Interviewer: The target is Cyclase: MTVEFERRTTLPTTPERAFDVSLDVDLHLESFKDSEESIVGGVTSGEMALGDTVTWRARHFGIWWTMTSTITEYERPHRFVDEQKKGPFKSFRHVHVFESLDDGSTLMIDSVEFAAPLGVLGRIAEKVALERYLPRLIELRNAELTRFFASPGGAA

The starting minibinder is: NEEIETGINFSQFMIQVFSHIIYEAEEELKTDRPPKEMKKTKKLLKIFKIFKKAFEKALKKEQQ

Co-folded model of the target and the binder:
């Protein structure tokens, strides 16, 4: 029914910082300036909370994205979930988990579950392109977060 | 059925995805690469073009 993938990333910060920064729309826009991201609706500044929505318009790998996401689960600093409310997919659910590591860093676990519309044609798109393409987008986002936390401002 | 926006409708989104993949594959074919890799890229390019056309057809049906 759905396609699932998972990515694990070690961030040089605390779970509280990783959680808060992941929900901060201002810091997200600063971190991804090269992706031509903008907010076209919903929460336009600050940190998202349970039930908040944001409509993003961005360009990644030459492809324009527009998606409205909602925070549907929220348990600071361990976990939150965002889900597509409006966008190209039939469904898109992204679970963010933050676990403390012994050295004071954080293991961030991104679990994505999505489904394409259009029946068989959508299933083909999943197998041929999206199963490879979407994890690369998550990896790009996670590399930007790692870069943010490695900088002087991010380590605080 | 609502208004179709560039990059929001799934068919339009997939047309962009395949257009990007096709563009990158065509750029690879312009470089000096091992013949076996060139053959693989050419085969994939044909497949991606077929799928792009399938989504273009689906988009036209959605607009009717």
């Amino acid at each position: 029914m759905t396609v699932e993938f998972e990515r694990r990333t070690t961030l040089p910060t605390t779970p509280e910082r990783a959680f808060d920064v992941s929900l901060d729309v201002d810091l997200h826009l600063e971190s991804f300036k090269d992706s031509e991201e903008s907010i076209v609706g919903g929460v336009t500044s600050g940190e998202m909370a349970l039930g908040d929505t944001v409509t993003w318009r961005a360009r990644h790998f030459g492809i324009w994205w527009t998606m409205t996401s909602t925070i549907t689960e929220y348990e600071r600093p361990h976990r939150f979930v965002d889900e597509q409310k409006k966008g190209p997919f039939k469904s898109f659910r992204h679970v963010h988990v933050f676990e403390s590591l012994d050295d004071g860093s954080t293991l961030m676990i991104d679990s994505v579950e999505f489904a394409a519309p259009l029946g068989v044609l959508g299933r083909i798109a999943e197998k041929v392109a999206l199963e490879r393409y979407l994890p690369r987008l998550i990896e790009l986002r996670n590399a930007e977060l790692t870069r943010f936390f490695a900088s002087p401002g991010g380590a605080a | 059925n609502e208004e179709i926006e560039t990059g929001i409708n799934f068919s339009q989104f997939m047309i962009q995805v395949f257009s990007h993949i096709i563009y990158e594959a065509e750029e690879e074919l312009k470089t000096d690469r091992p013949p076996k890799e060139m053959k693989k890229t050419k085969k994939l390019l044909k497949i991606f073009k077929i799928f792009k056309k399938a989504f273009e057809k689906a988009l036209k049906k959605e607009q009717q």

All structures and binding outcomes here are predictions from modeled complexes, not measurements.

Binder Ile21 only grazes target Ala129. Is I21K predicted to sacrifice binding strength?

Designer: No, predicted strength is about the same, and the starting design stays. Lys21 rests against target Ala129, but the like charge of nearby Arg132 may cancel any benefit.

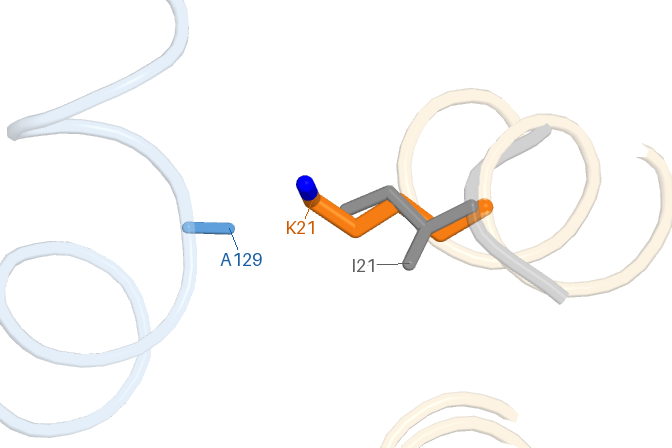
I21K beside target Ala129, with the old side chain gray, the new one orange and target residues blue. Here and below, any dashes link polar atoms that lie close in one sampled model; the description keeps to bonds found in a majority of the models.

Interviewer: Binder Gln16 contacts target Ile63 and hydrogen-bonds to the Trp64 backbone, while Ile21 grazes Ala129. Would Q16Y with I21L be expected to mature affinity?

Designer: Yes, predicted affinity improves greatly, making this the best design so far. Tyr16 lies against target Ala58, Arg59, His60, Ile63 and Trp65, while Leu21 brushes Ala129 and Arg136. The binder shifts, losing some contacts but gaining others, including a salt bridge from Glu5 to target Lys86. The ring's broad reach may explain the gain, though neither mutation is tested alone.

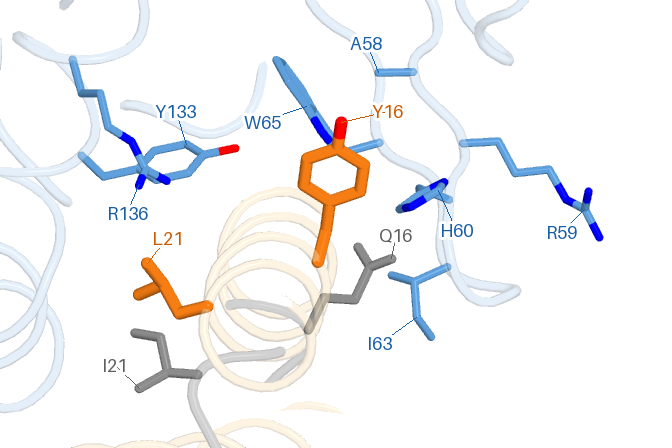
Q16Y and I21L with target His60, Ile63, Trp65, Tyr133 and Arg136.

Interviewer: With both carried forward, binder Phe55 contacts target Leu121 and Ala125. Does predicted binding rise after F55Y?

Designer: No, it falls sharply. The mutant has no reliable modeled placement, so I can only infer that a hydroxyl suits this nonpolar patch poorly.

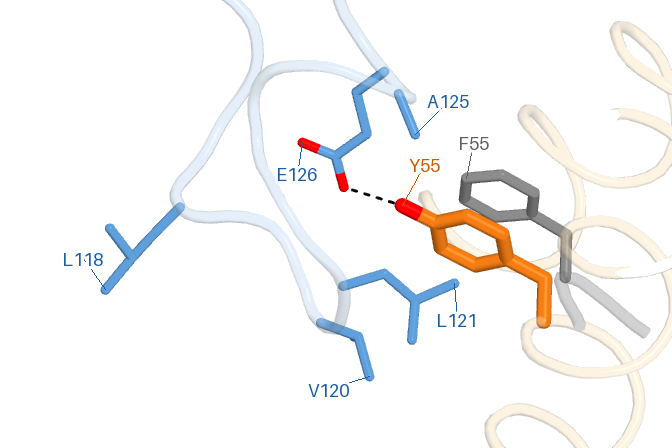
F55Y with target Leu118, Leu121 and Ala125.

Interviewer: Binder Val17 rests on target Tyr133. Does V17L improve modeled binding, or is it a liability?

Designer: It's a large predicted liability. Leu17 reaches target Phe61 as well as Tyr133, but the binder shifts and loses its links to Lys86, Pro117 and the Thr66 backbone. The longer side chain may push the helix out of position.

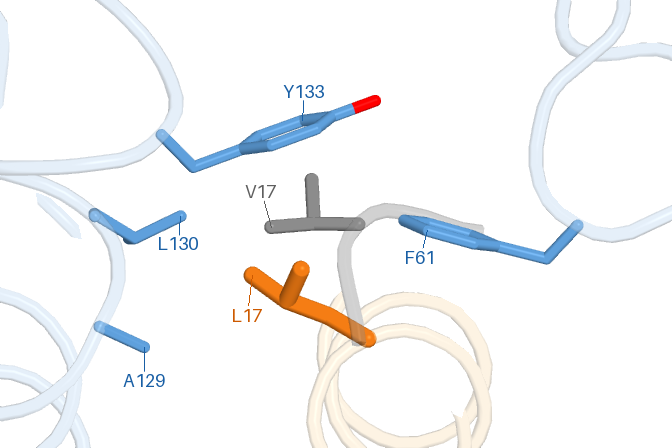
V17L with target Phe61, Leu130 and Tyr133.

Interviewer: Binder Phe13 nestles among target Trp65, Pro88, Phe89 and Leu130. Briefly, how does F13E change predicted binding?

Designer: It erodes it severely, leaving no trustworthy bound arrangement. Burying a charge among those hydrophobic residues is probably too costly.

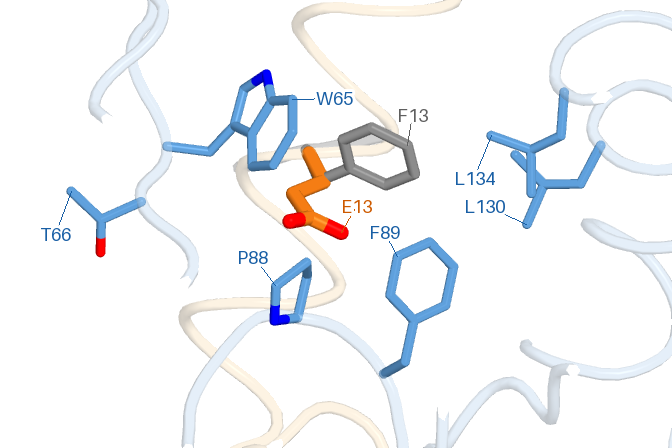
F13E, overlaid on the earlier design's pose, with target Trp65, Pro88, Phe89 and Leu130.

Interviewer: Back to binder Phe55, against target Leu121 and Ala125. Rate F55V: helps, hurts, or neutral?

Designer: It hurts predicted binding badly. Val55 only skims target Leu121 and seems too short to cover the patch that the ring fills.

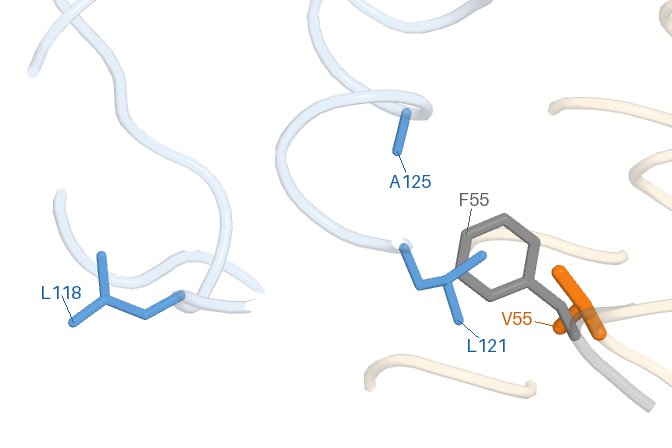
F55V with target Leu118, Leu121 and Ala125.

Interviewer: Binder Glu62, on the second helix, lightly touches target Leu118. Does E62L sacrifice predicted strength?

Designer: No, computed strength improves, and this becomes the best design so far. Leu62 touches target Leu118 just as lightly, so contacts don't explain the gain. Removing a charge beside a nonpolar surface may help.

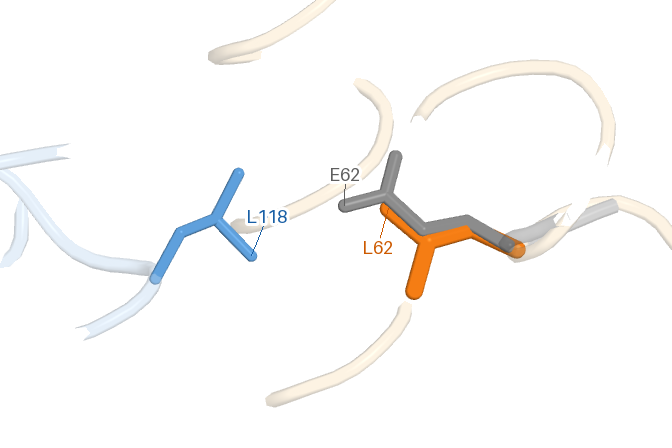
E62L beside target Leu118.

Interviewer: Binder Met14 sits against target Ala125 and Leu130. Would M14L count as affinity-maturing in the model?

Designer: No, it greatly erodes predicted affinity. Leu14 keeps both partners, so the cause is unclear. Perhaps flexible methionine fits where a branched side chain cannot settle.

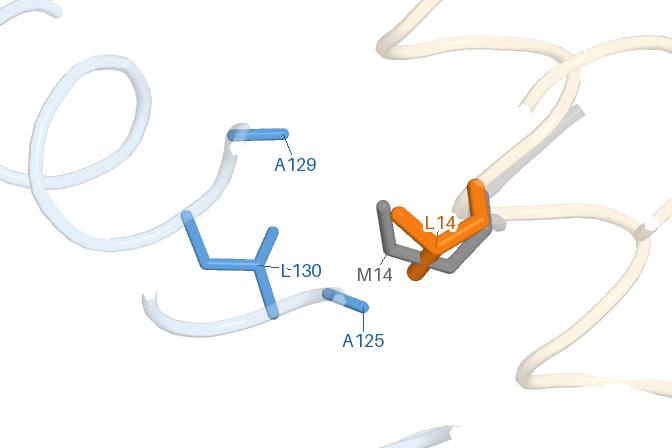
M14L with target Ala125, Ala129 and Leu130.

Interviewer: Take binder Val17 again, on target Tyr133. Does modeled binding rise after V17R?

Designer: No, it falls. Arg17 still meets target Tyr133, but the salt bridge between binder Glu24 and target Arg136 disappears. Compact valine seems to fit better, though size isn't everything, since arginine costs less than leucine.

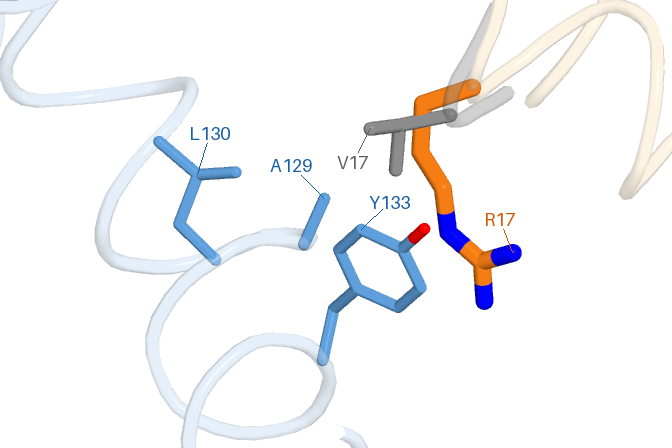
V17R with target Ala129, Leu130 and Tyr133.

Interviewer: Binder Glu24 makes that bridge to target Arg136. Is E24W a predicted improvement or a liability?

Designer: It's a liability for predicted binding. Trp24 lies against target Tyr133 and Arg136, but the added surface apparently doesn't repay the lost charge pairing.

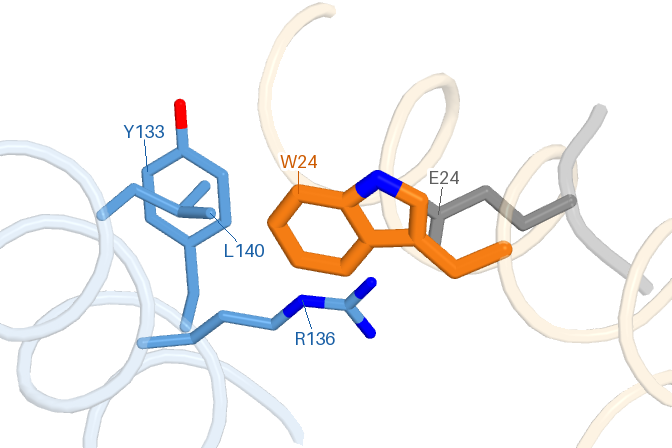
E24W with target Tyr133, Arg136 and Leu140.

Interviewer: Binder Ser19 has no lasting contact with the target. How does S19N change expected binding?

Designer: It leaves it about as is, and isn't kept. Asn19 reaches target His60, a contact probably too peripheral to matter.

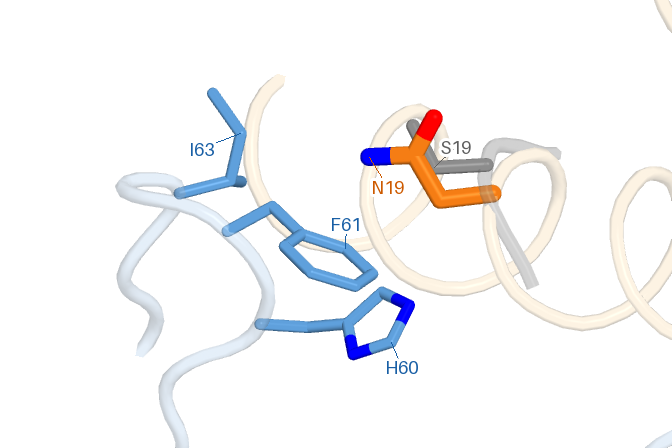
S19N with target His60, Phe61 and Ile63.

Interviewer: Binder Phe51 leans on target Ile124 and Val128. Does F51L help, hurt, or do neither?

Designer: It helps predicted binding and joins the best design so far. Leu51 has the same partners, so the contacts offer no explanation. A smaller aliphatic side chain may fit those branched residues more comfortably.

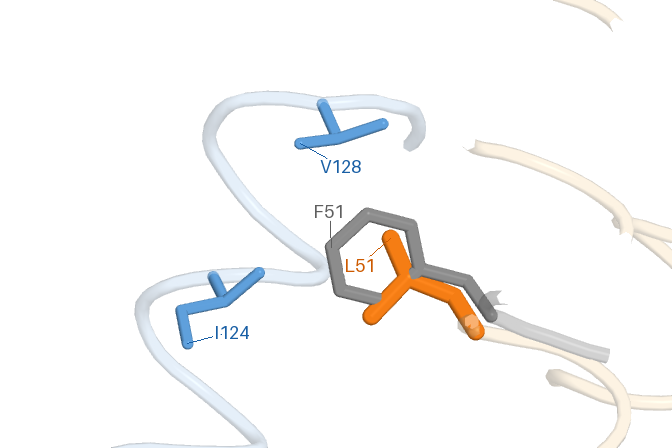
F51L with target Ile124 and Val128.

Interviewer: Binder Asn9 hydrogen-bonds to the target's Thr66 backbone and touches Gly87 and Pro88. Does N9S sacrifice modeled strength?

Designer: No, predicted strength is roughly preserved, and Asn9 stays. Ser9 retains only the contact with target Pro88, suggesting that the hydrogen bond is dispensable.

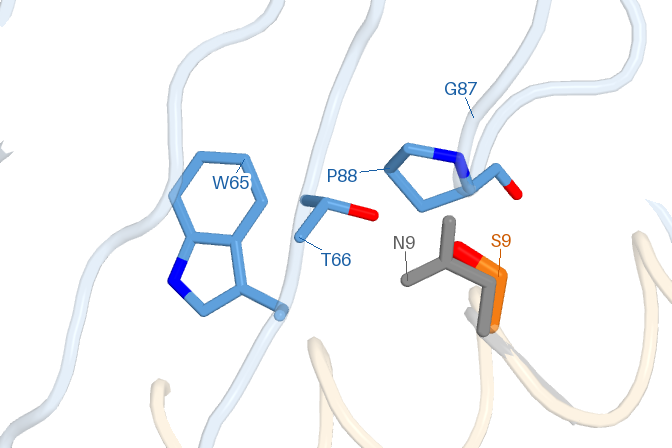
N9S with target Thr66, Gly87 and Pro88.

Interviewer: Would N9Q, lengthening that same side chain beside target Thr66, Gly87 and Pro88, mature predicted affinity?

Designer: No, computed affinity stays flat, so Asn9 remains. Gln9 keeps all three contacts. Binder Glu5 loses its salt bridge to target Lys86, which suggests that this pair contributes little.

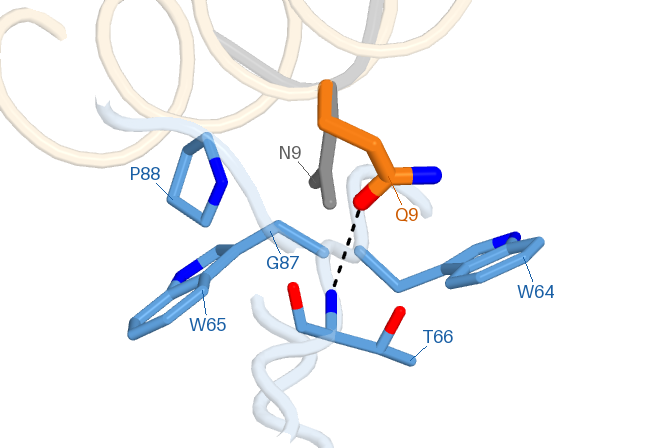
N9Q with target Trp65, Thr66, Gly87 and Pro88.

Interviewer: Return to binder Phe13, among target Trp65, Pro88, Phe89 and Leu130. Does computed binding rise after F13Y?

Designer: No, it stays about level, and Phe13 is retained. Tyr13 keeps those target contacts except Leu130. Given the glutamate result, preserving the aromatic ring is probably what counts.

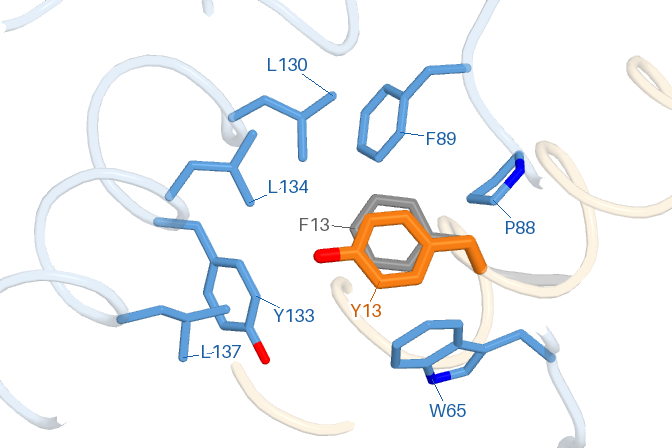
F13Y with target Trp65, Pro88, Phe89 and Leu130.

Interviewer: Binder Phe18 rests on target Ala129. Does F18L improve predicted binding, or is it a liability?

Designer: Neither; it's neutral in the model and isn't carried forward. Leu18 hardly reaches target Ala129, so a large ring seems unnecessary here.

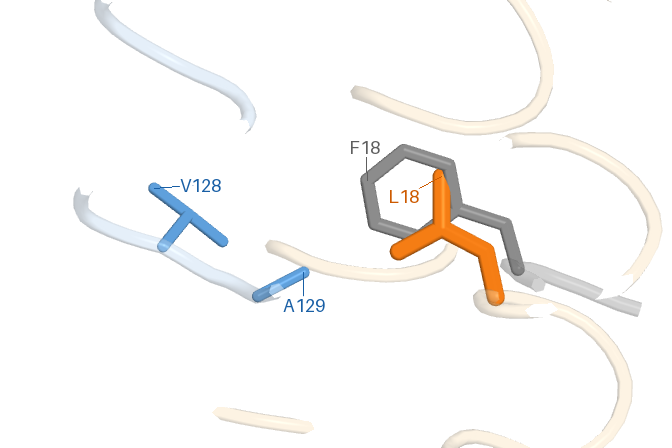
F18L with target Val128 and Ala129.

Interviewer: Binder Val17 contacts target Tyr133, and binder Phe55 now covers target Leu118, Leu121 and Ala125. How do V17M and F55L together change predicted binding?

Designer: They erode it greatly, and the mutant can't be placed with confidence. Other substitutions at both positions fare poorly, so either mutation, or both, could be responsible.

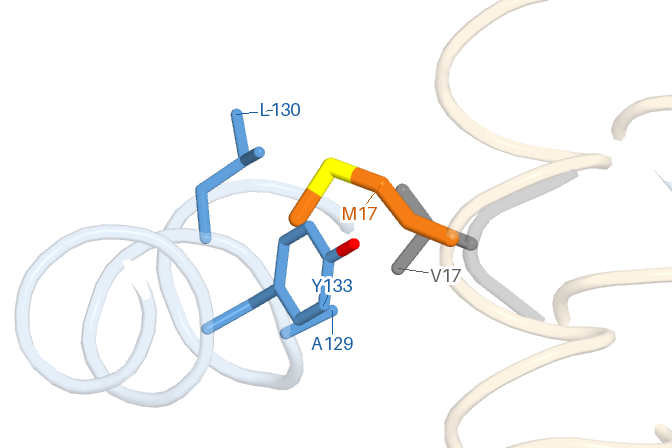
V17M with target Ala129, Leu130 and Tyr133.

Interviewer: Binder Phe10 is surrounded by target Pro88, Ala116, Pro117, Leu118, Gly122, Ala125 and Leu130. Rate F10R: helps, hurts, or neutral?

Designer: It hurts predicted binding severely. Arg10 keeps only target Pro117, probably because its charged tip can't replace a ring in that hydrophobic pocket.

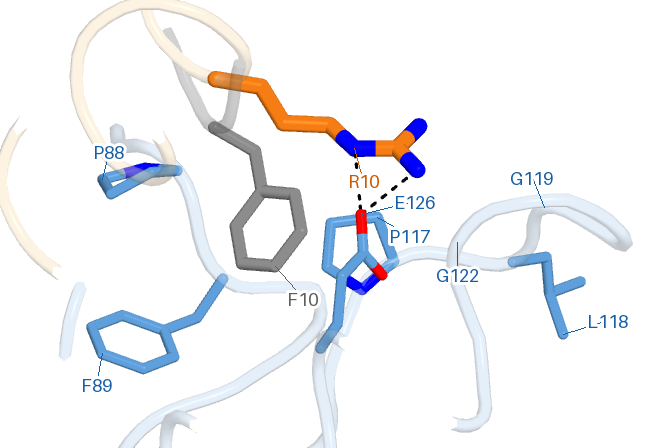
F10R with target Pro88, Pro117, Leu118 and Gly122.

Interviewer: Which design is best overall?

Designer: The one carrying Q16Y, I21L, F51L and E62L. It is predicted to bind far better than the start, with a confidently modeled interface.

Its sequence is: NEEIETGINFSQFMIYVFSHLIYEAEEELKTDRPPKEMKKTKKLLKIFKILKKAFEKALKKLQQ

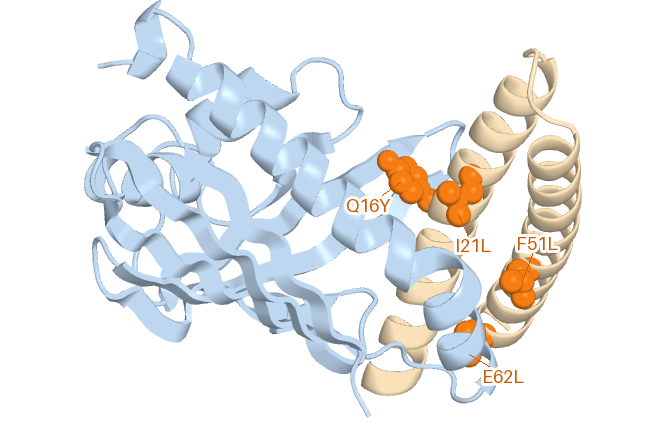
The final complex, with the target pale blue, the binder pale orange and side chains that differ from the start as orange spheres.

Interviewer: What does this target want from a binder?

Designer: The predictions favor a closely fitted hydrophobic face across two helices. On the binder's first helix, that means Phe10 in the pocket between target Pro88 and Leu118, phenylalanine or tyrosine at 13 against target Trp65 and Phe89, flexible Met14 against target Ala125 and Leu130, and compact Val17 on target Tyr133. They also favor Tyr16 beside target His60 and Trp65, judged only together with Leu21, and acidic Glu24 opposite target Arg136.

On the second helix, they favor Phe55 over target Leu118, Leu121 and Ala125, with leucines at 51 and 62. Binder positions 9, 18 and 19 tolerate the substitutions tried.

They disfavor charge at binder position 10 or 13, longer side chains at 17, and tryptophan at 24. Even conservative mutations such as M14L, V17L and F55Y carry large predicted costs, so shape appears to matter alongside hydrophobicity.